# Fitting a nanobody to the loops of a Mesorhizobium NYN domain

Exposed loops pose an awkward chemical problem: small nonpolar patches lie among charged side chains and backbone groups, and a binder must cover the former without stranding the latter away from water. The target here is an NYN domain-containing protein from Mesorhizobium, and the binder is a nanobody, numbered sequentially along its chain. All structures and binding effects are computed, and only experiments could confirm them.

Target sequence: MSRIVMYDQIGARKPVQSFVLDWKDGVPCTLRQIITERVLLEHDRLHASRNDAAIETLLYAPNTGPLKKTNPDQAVAAAIEAFSRNAFMVVVGGKQMMALDDVAVISARTDVVFIKLLRLKGG

Starting nanobody: EVQLVESGGGLVQPGGSLRLSCAASGRTSDILAMGWFRQAPGQEREFVALIQLSSGKTDYSDSAKGRFTISRDNAKNTVYLQMNSLKPEDTGVYFCAALLRGYPPEYYWGQGTQVTVSS

Folding the sequences together gives this model.
């Protein structure tokens, strides 16, 4: 039994554990899949919450409408686009993943750090 | 669709060697990685080795490190698993696997080739 343990890092602050995702031993995945699964986990947590102000979303940040009304497919597409714009980085097992088609092999425990980059461009 | 055909399995004595081959055909341009998994009787299928086709990067299970080597030919449609210093514990059906681009990713499996390590 393998696990993906996800951490969130805002800028230079210390990473904070956010999610644990069960995984089949040795089954490889792509960065695209890791990002997608993360967004879906955020979507489910948000929709199970009774208090939106207490729930932080890292990647589930739609451009339009209230967070709970966002279609999960739209949220995944937005996160993929944000990665392509270097709005965040992903480190898997200590190695930065550079492309959506990069492959990682998931062992008994694989740590994934999502690093949100602030003010990358004039903004 | 991708079809995977394994070959090279057989019966070998402990300490022996075998070389498995996996030929991919069909829509192979979308393959990101190819590799080997094995399944012993009564056990779950377990990872053995993987090679990423664009970079050539390889990964191995702990049980395979130092004894097994995954490689590919220059045509990028065939991968090999060189298995040395075989042990009875290596006995099982070895499956070739291919991971294709996309989400959800598409995983294709061969039919398997039997490896038996016994005196």
């Amino acid at each position: 039994m393998s696990r993906i343990v996800m951490y969130d890092q805002i800028g230079a602050r210390k990473p904070v554990q956010s999610f644990v995702l069960d995984w089949k031993d040795g089954v490889p995945c792509t960065l695209r899949q890791i990002i997608t699964e993360r967004v879906l986990l955020e979507h489910d947590r948000l929709h199970a919450s009774r208090n939106d102000a207490a729930i932080e979303t890292l990647l589930y940040a739609p451009n339009t409408g209230p967070l709970k009304k966002t279609n999960p497919d739209q949220a995944v597409a937005a996160a993929i686009e944000a990665f392509s714009r270097n709005a965040f980085m992903v480190v898997v097992g200590g190695k930065q993943m550079m492309a959506l088609d990069d492959v990682a092999v998931i062992s008994a425990r694989t740590d994934v750090v999502f690093i949100k980059l602030l003010r990358l461009k004039g903004g | 669709e991708v079809q995977l055909v394994e070959s090279g399995g057989g019966l070998v004595q402990p300490g022996g060697s075998l070389r498995l081959s996996c030929a991919a055909s069909g829509r192979t341009s979308d393959i990101l990685a190819m590799g080997w998994f094995r399944q012993a009787p009564g056990q779950e299928r377990e990872f053995v080795a993987l090679i990423q086709l664009s970079s050539g990067k390889t990964d191995y299970s702990d049980s395979a490190k130092g004894r097994f080597t995954i490689s590919r030919d220059n045509a990028k449609n065939t991968v090999y698993l060189q298995m040395n210093s075989l042990k009875p514990e290596d006995t099982g059906v070895y499956f070739c696997a291919a991971l294709l681009r996309g989400y959800p990713p598409e995983y294709y499996w061969g039919q398997g080739t039997q490896v038996t390590v016994s005196s």

At the start, binder Leu32, Gln52 and Leu99 gather around target Val103, while binder Phe47, Leu50 and Asp59 meet target Val105. Each design is compared with the template, the best sequence up to that point.

## CDR3 and the flank of CDR2

With R101K and Y107W together, much of the predicted affinity is lost. In the template, binder Arg101 forms a salt bridge with target Asp101, and binder Tyr107 lies against target Val27 and Pro28, hydrogen bonding to the proline's backbone. Lysine keeps the charge and tryptophan the aromatic character, yet no reliable pose emerges, and either could be responsible.

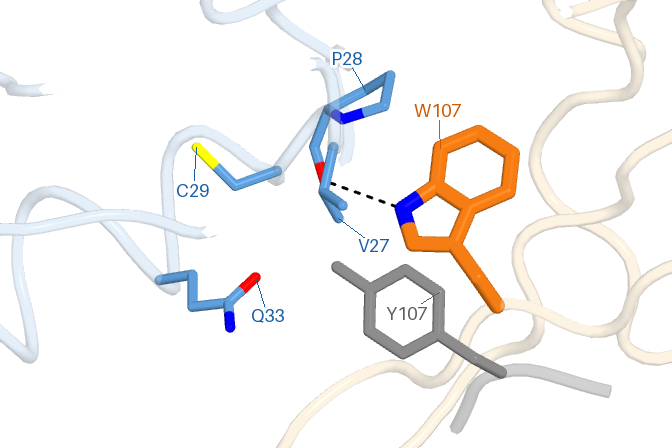
Y107W near target Val27, Pro28, Cys29 and Gln33, with the old side chain gray, the new one orange and target residues blue. Here and below, any dashes link polar atoms that lie close in one sampled model; the text goes by what most predictions agree on, which may be fewer bonds.

As a variant of the template, D59Q is a weaker predicted binder. Asp59 in CDR2 rests against target Val105. With the longer, neutral glutamine the complex cannot be placed with confidence, so the contacts offer no explanation.

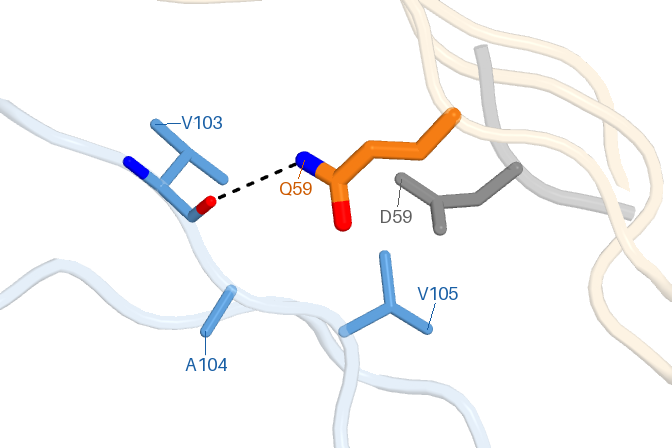
D59Q beside target Val103, Ala104 and Val105.

The pair K57S and P105L is worth a look, because it improves predicted binding. Binder Pro105 meets only target Gln33, whereas leucine reaches target Pro28, Cys29, Thr30 and Val103, plausibly tying two loop segments together with one hydrophobic side chain. Binder position 57 merely trades a glancing contact with target Lys95 for one with Met98.

The pose also shifts. Binder Gln52 now packs against target Asp102, binder Ser55 hydrogen bonds to that aspartate, and binder Thr58 makes a backbone hydrogen bond to target Lys95. Binder Phe37 and Phe47 leave target Gly26, and binder Leu50 leaves target Pro28. Neither substitution is tested alone, and both pass into the template.

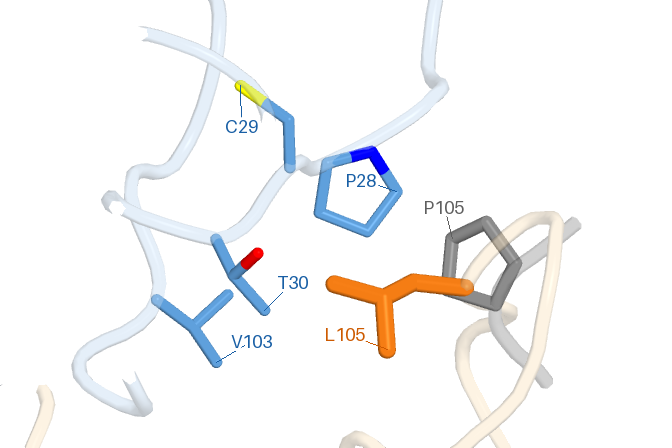
P105L with target Pro28, Cys29, Thr30 and Val103, the old binder laid onto the new pose.

## Around target Asp101, Asp102 and Val103

As a result of Q52N, predicted affinity is lost. Binder Gln52 packs against target Asp102 and Val103 and hydrogen bonds to the valine's backbone. Asparagine, one methylene shorter, keeps that bond and the aspartate contact but no longer packs on the valine, suggesting that reach matters here.

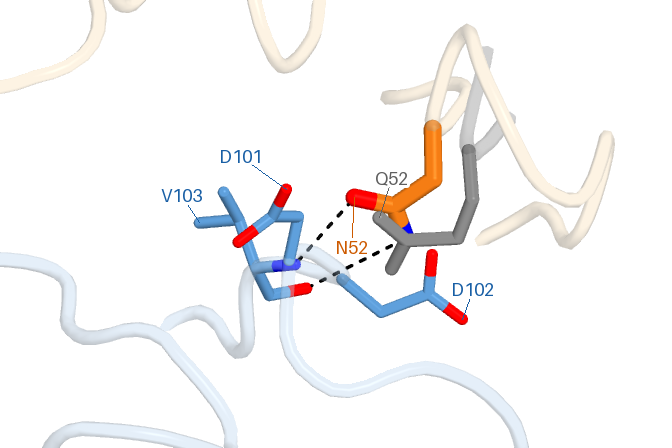
Q52N beside target Asp101, Asp102 and Val103.

The design carrying S57F and R101Y is a far weaker predicted binder, with no dependable pose. Binder Ser57 only brushes target Met98, but tyrosine cannot replace the salt bridge from binder Arg101 to target Asp101. That is one likely cost, and the bulk of phenylalanine may be another.

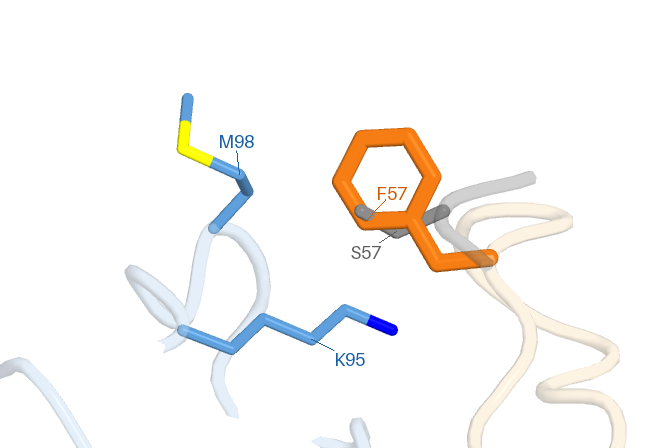
S57F near target Lys95 and Met98.

Y103A with L105Y merits a look, because it severely impairs predicted binding. Binder Tyr103 only grazes target Gln33, while binder Leu105 sits between target Pro28 and Val103. A broad, rigid ring may fit there poorly, although the model settles on no clear pose and the alanine could contribute.

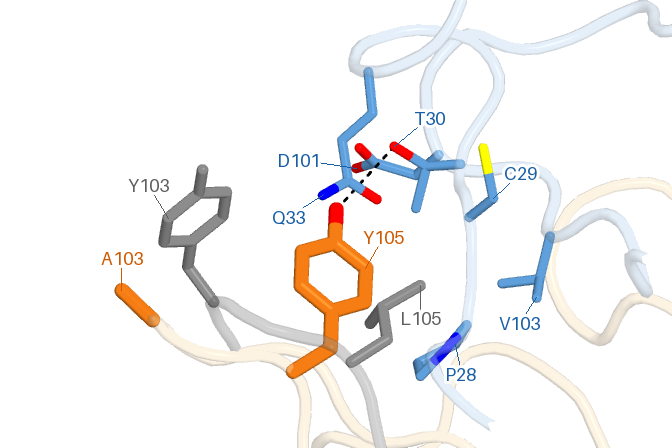
L105Y and Y103A with target Pro28, Cys29, Thr30, Gln33, Asp101 and Val103.

## CDR2 and the stretch from target Lys95 to Val105

With S57I and D59V, predicted affinity falls steeply, and the pose becomes uncertain. In this template binder Asp59 lies against target Lys95, and binder Ser57 sits at the edge of target Met98. Two branched hydrocarbon side chains may be poor company for the charged lysine.

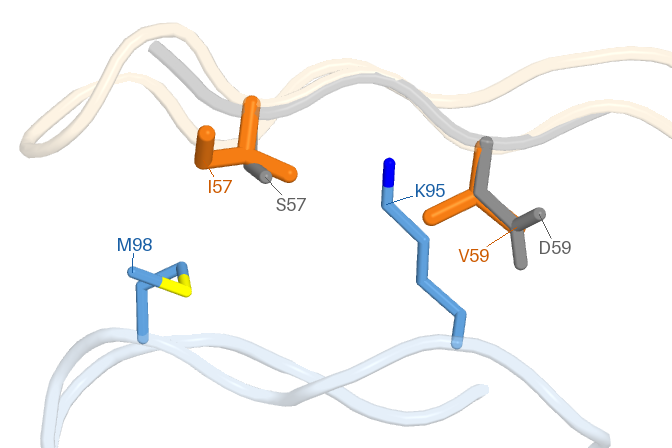
D59V and S57I near target Lys95 and Met98, the variant laid onto the earlier design's pose.

Made on the current template, D59Q is a weaker predicted binder. The binder's glutamine gives up the aspartate's contact with target Lys95 and hydrogen bonds to the backbone of target Val105. The new bond apparently fails to compensate, perhaps because a negative charge suits the lysine's neighborhood.

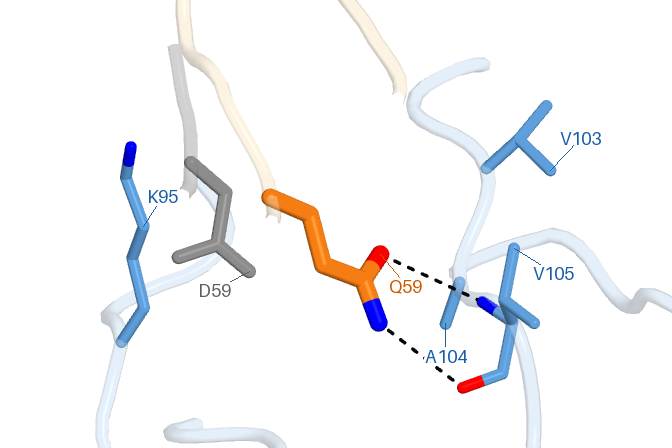
D59Q with target Lys95, Val103, Ala104 and Val105.

Q52R with S55D is of interest because it hardly moves predicted binding. Binder Arg52 preserves both the packing and the backbone hydrogen bond at target Val103, consistent with a need for length, while binder Asp55 loses the serine's bond to target Asp102. The pose shifts, restoring some earlier contacts at target Gly26 and Pro28, dropping those at target Lys95, and bringing binder Glu44 near the like-charged target Asp25. Gains and losses seem to cancel, and the template stays.

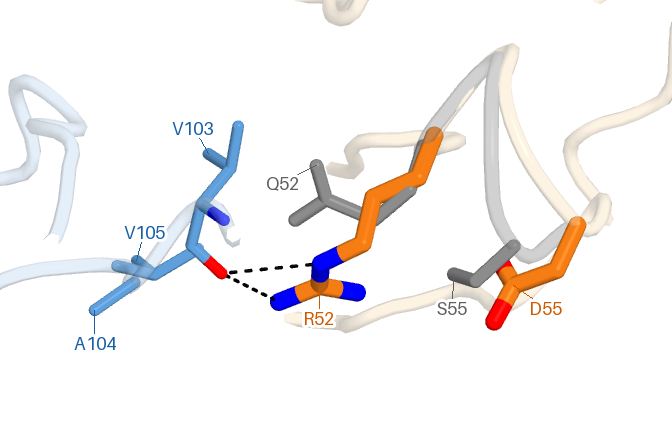
Q52R and S55D near target Val103, Ala104 and Val105, the old binder laid onto the new pose.

## The nonpolar center

As a result of L50I and L99M, predicted affinity is gained, and both are carried forward. Binder position 50 skims target Val103 and Val105 with either side chain. In CDR3, Leu99 packs on target Pro28 and Val103, while methionine here retains only the valine. Its flexible chain might settle more comfortably, but the contacts do not explain the gain.

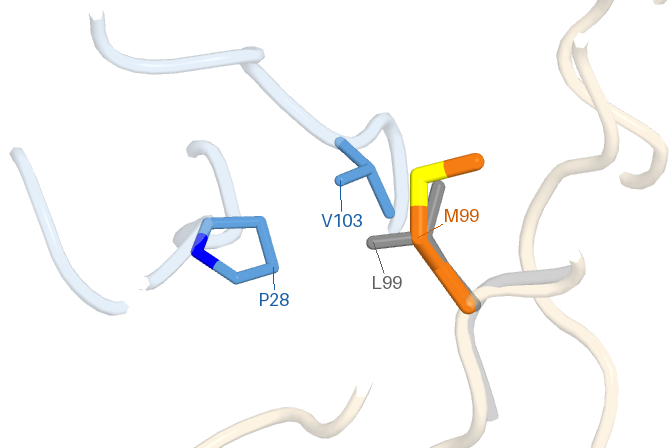
L99M beside target Pro28 and Val103.

As a variant of this template, D59Q with M99V is a much weaker predicted binder. Binder Gln59 again exchanges target Lys95 for the backbone of Val105. Binder Val99 touches both target Pro28 and Val103, but the pose moves, parting binder Ser55 from target Asp102 and binder Leu105 from target Val103. Since D59Q is unfavorable alone, the valine's share is unclear.

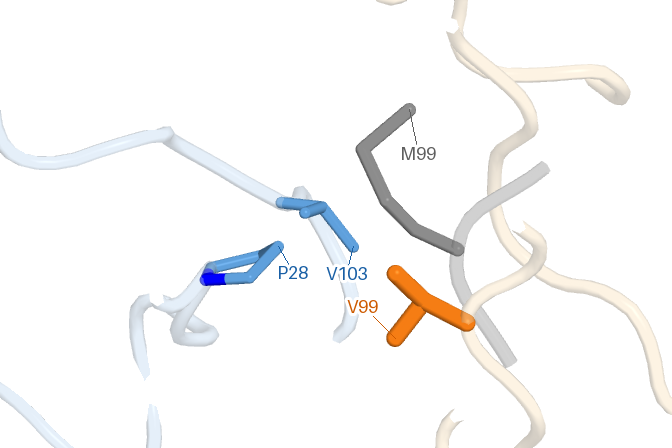
M99V beside target Pro28 and Val103.

The pair L32D and Q52I deserves a look, because it greatly impairs predicted binding, leaving no trustworthy pose. Leu32 in CDR1 covers target Asp101 and Val103, where an aspartate would face a like charge and a nonpolar surface. Isoleucine at binder position 52 also lacks a side-chain group able to hydrogen bond to the target backbone.

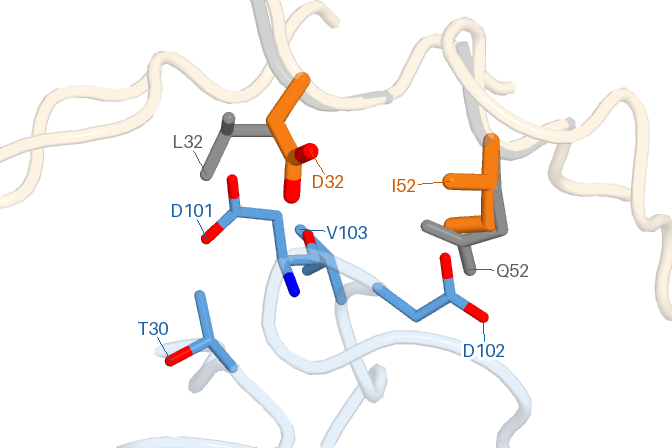
Q52I and L32D with target Thr30, Asp101, Asp102 and Val103, the variant laid onto the earlier design's pose.

## CDR1, CDR3 and the rim at target Pro28

With E106K, predicted affinity is gained, and the lysine joins the template. Binder Glu106 has no stable contact, the lysine only grazes target Pro28, and binder Leu105 loses its contact with target Thr30. Reversing the charge may suit a site with several aspartates, but no new salt bridge appears to support that inference.

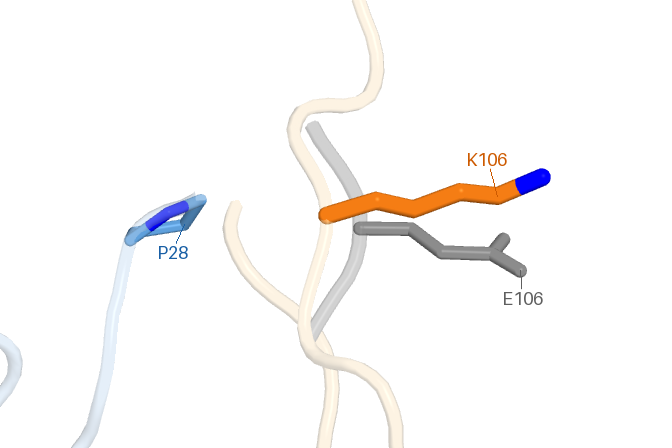
E106K near target Pro28.

The design with L32I and D59N is a far weaker predicted binder. Binder Ile32 keeps target Asp101 but loses Val103, and binder Asn59 moves from target Lys95 to Val105. In the shifted pose, binder Ile50 gains packing, but binder Ala33 leaves target Val103 and binder Ser55 loses its bond to target Asp102. Altered branching, lost charge or both may be responsible.

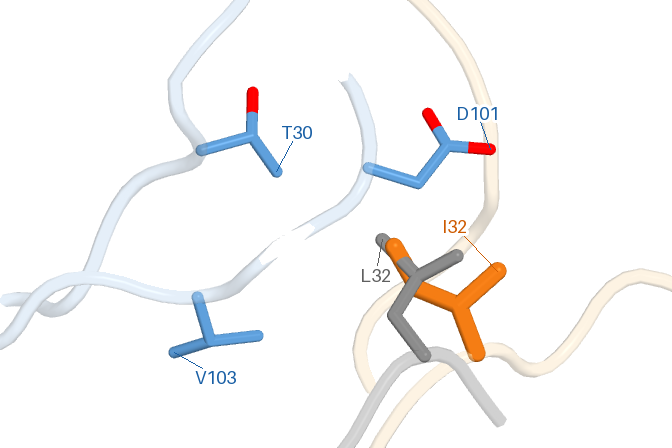
L32I with target Thr30, Asp101 and Val103.

Y103L with L105Y is worth a look, because it sharply impairs predicted binding. Binder Leu103 loses the tyrosine's faint touch on target Gln33. Binder Tyr105 only skims target Val27, Pro28, Thr30 and Gln33, where leucine packs against Pro28, Cys29 and Val103. The pose shifts, and binder Gln52 stops packing on target Val103. Both designs with Tyr105 suggest a poor fit for the ring, though both also replace binder Tyr103.

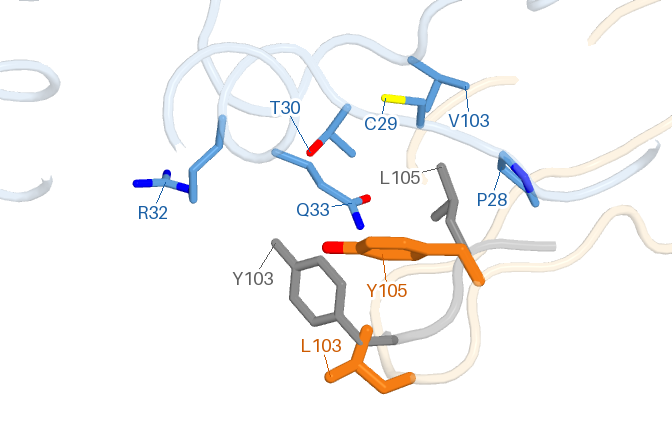
L105Y and Y103L with target Pro28, Cys29, Thr30, Arg32, Gln33 and Val103.

As a result of T58F and Y107D, much predicted affinity is lost. Binder position 58 keeps its backbone hydrogen bond to target Lys95. Binder Tyr107 covers target Gly26 and Pro28, whereas aspartate scarcely reaches the proline. Losing that aromatic cover is the likelier cause, though it is not isolated.

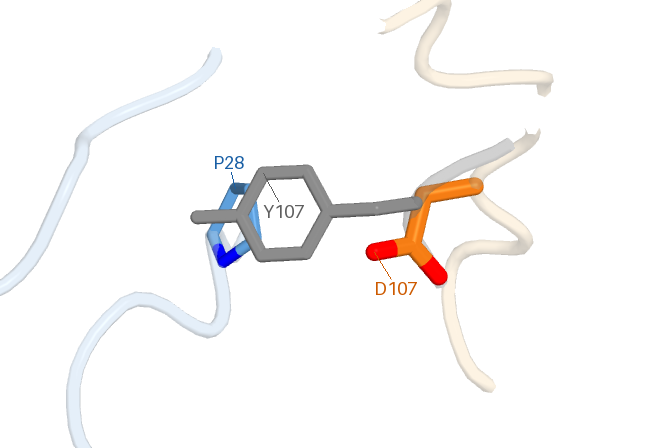
Y107D near target Pro28, the old binder laid onto the new pose.

## The interface as a whole

The best design combines L50I, K57S, L99M, P105L and E106K. It is predicted to bind far better than the starting nanobody, with a confidently modelled interface.

Final nanobody: EVQLVESGGGLVQPGGSLRLSCAASGRTSDILAMGWFRQAPGQEREFVAIIQLSSGSTDYSDSAKGRFTISRDNAKNTVYLQMNSLKPEDTGVYFCAAMLRGYPLKYYWGQGTQVTVSS

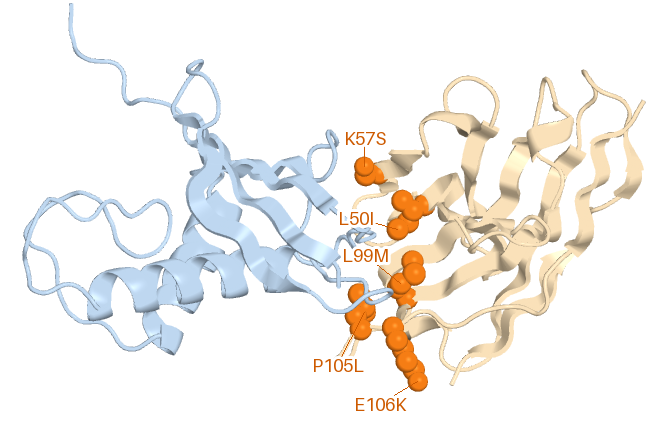
The final complex, with the target pale blue, the binder pale orange and side chains that differ from the start as orange spheres.

The predictions favor nonpolar packing around target Val103 and Pro28. Binder Leu32 and Ala33 meet the valine, Met99 and Leu105 span both residues, and Tyr107 covers the proline and target Gly26. The binder's framework residues Phe37 and Phe47 rest on target Val105.

Around this center, the models favor a long side chain at binder position 52 that both packs on target Val103 and hydrogen bonds to its backbone. They also favor binder Arg101 opposite target Asp101, binder Asp59 beside target Lys95, and lysine over glutamate at binder position 106. Binder Ser55 bonds to target Asp102, although one design loses that bond at no net predicted cost.

The clearest substitutions to avoid are asparagine at binder position 52 and glutamine at 59. On the weaker evidence of paired substitutions, the predictions also discourage tyrosine at 105, bulky hydrophobic residues at 57, and replacing binder Leu32, Arg101 or Tyr107.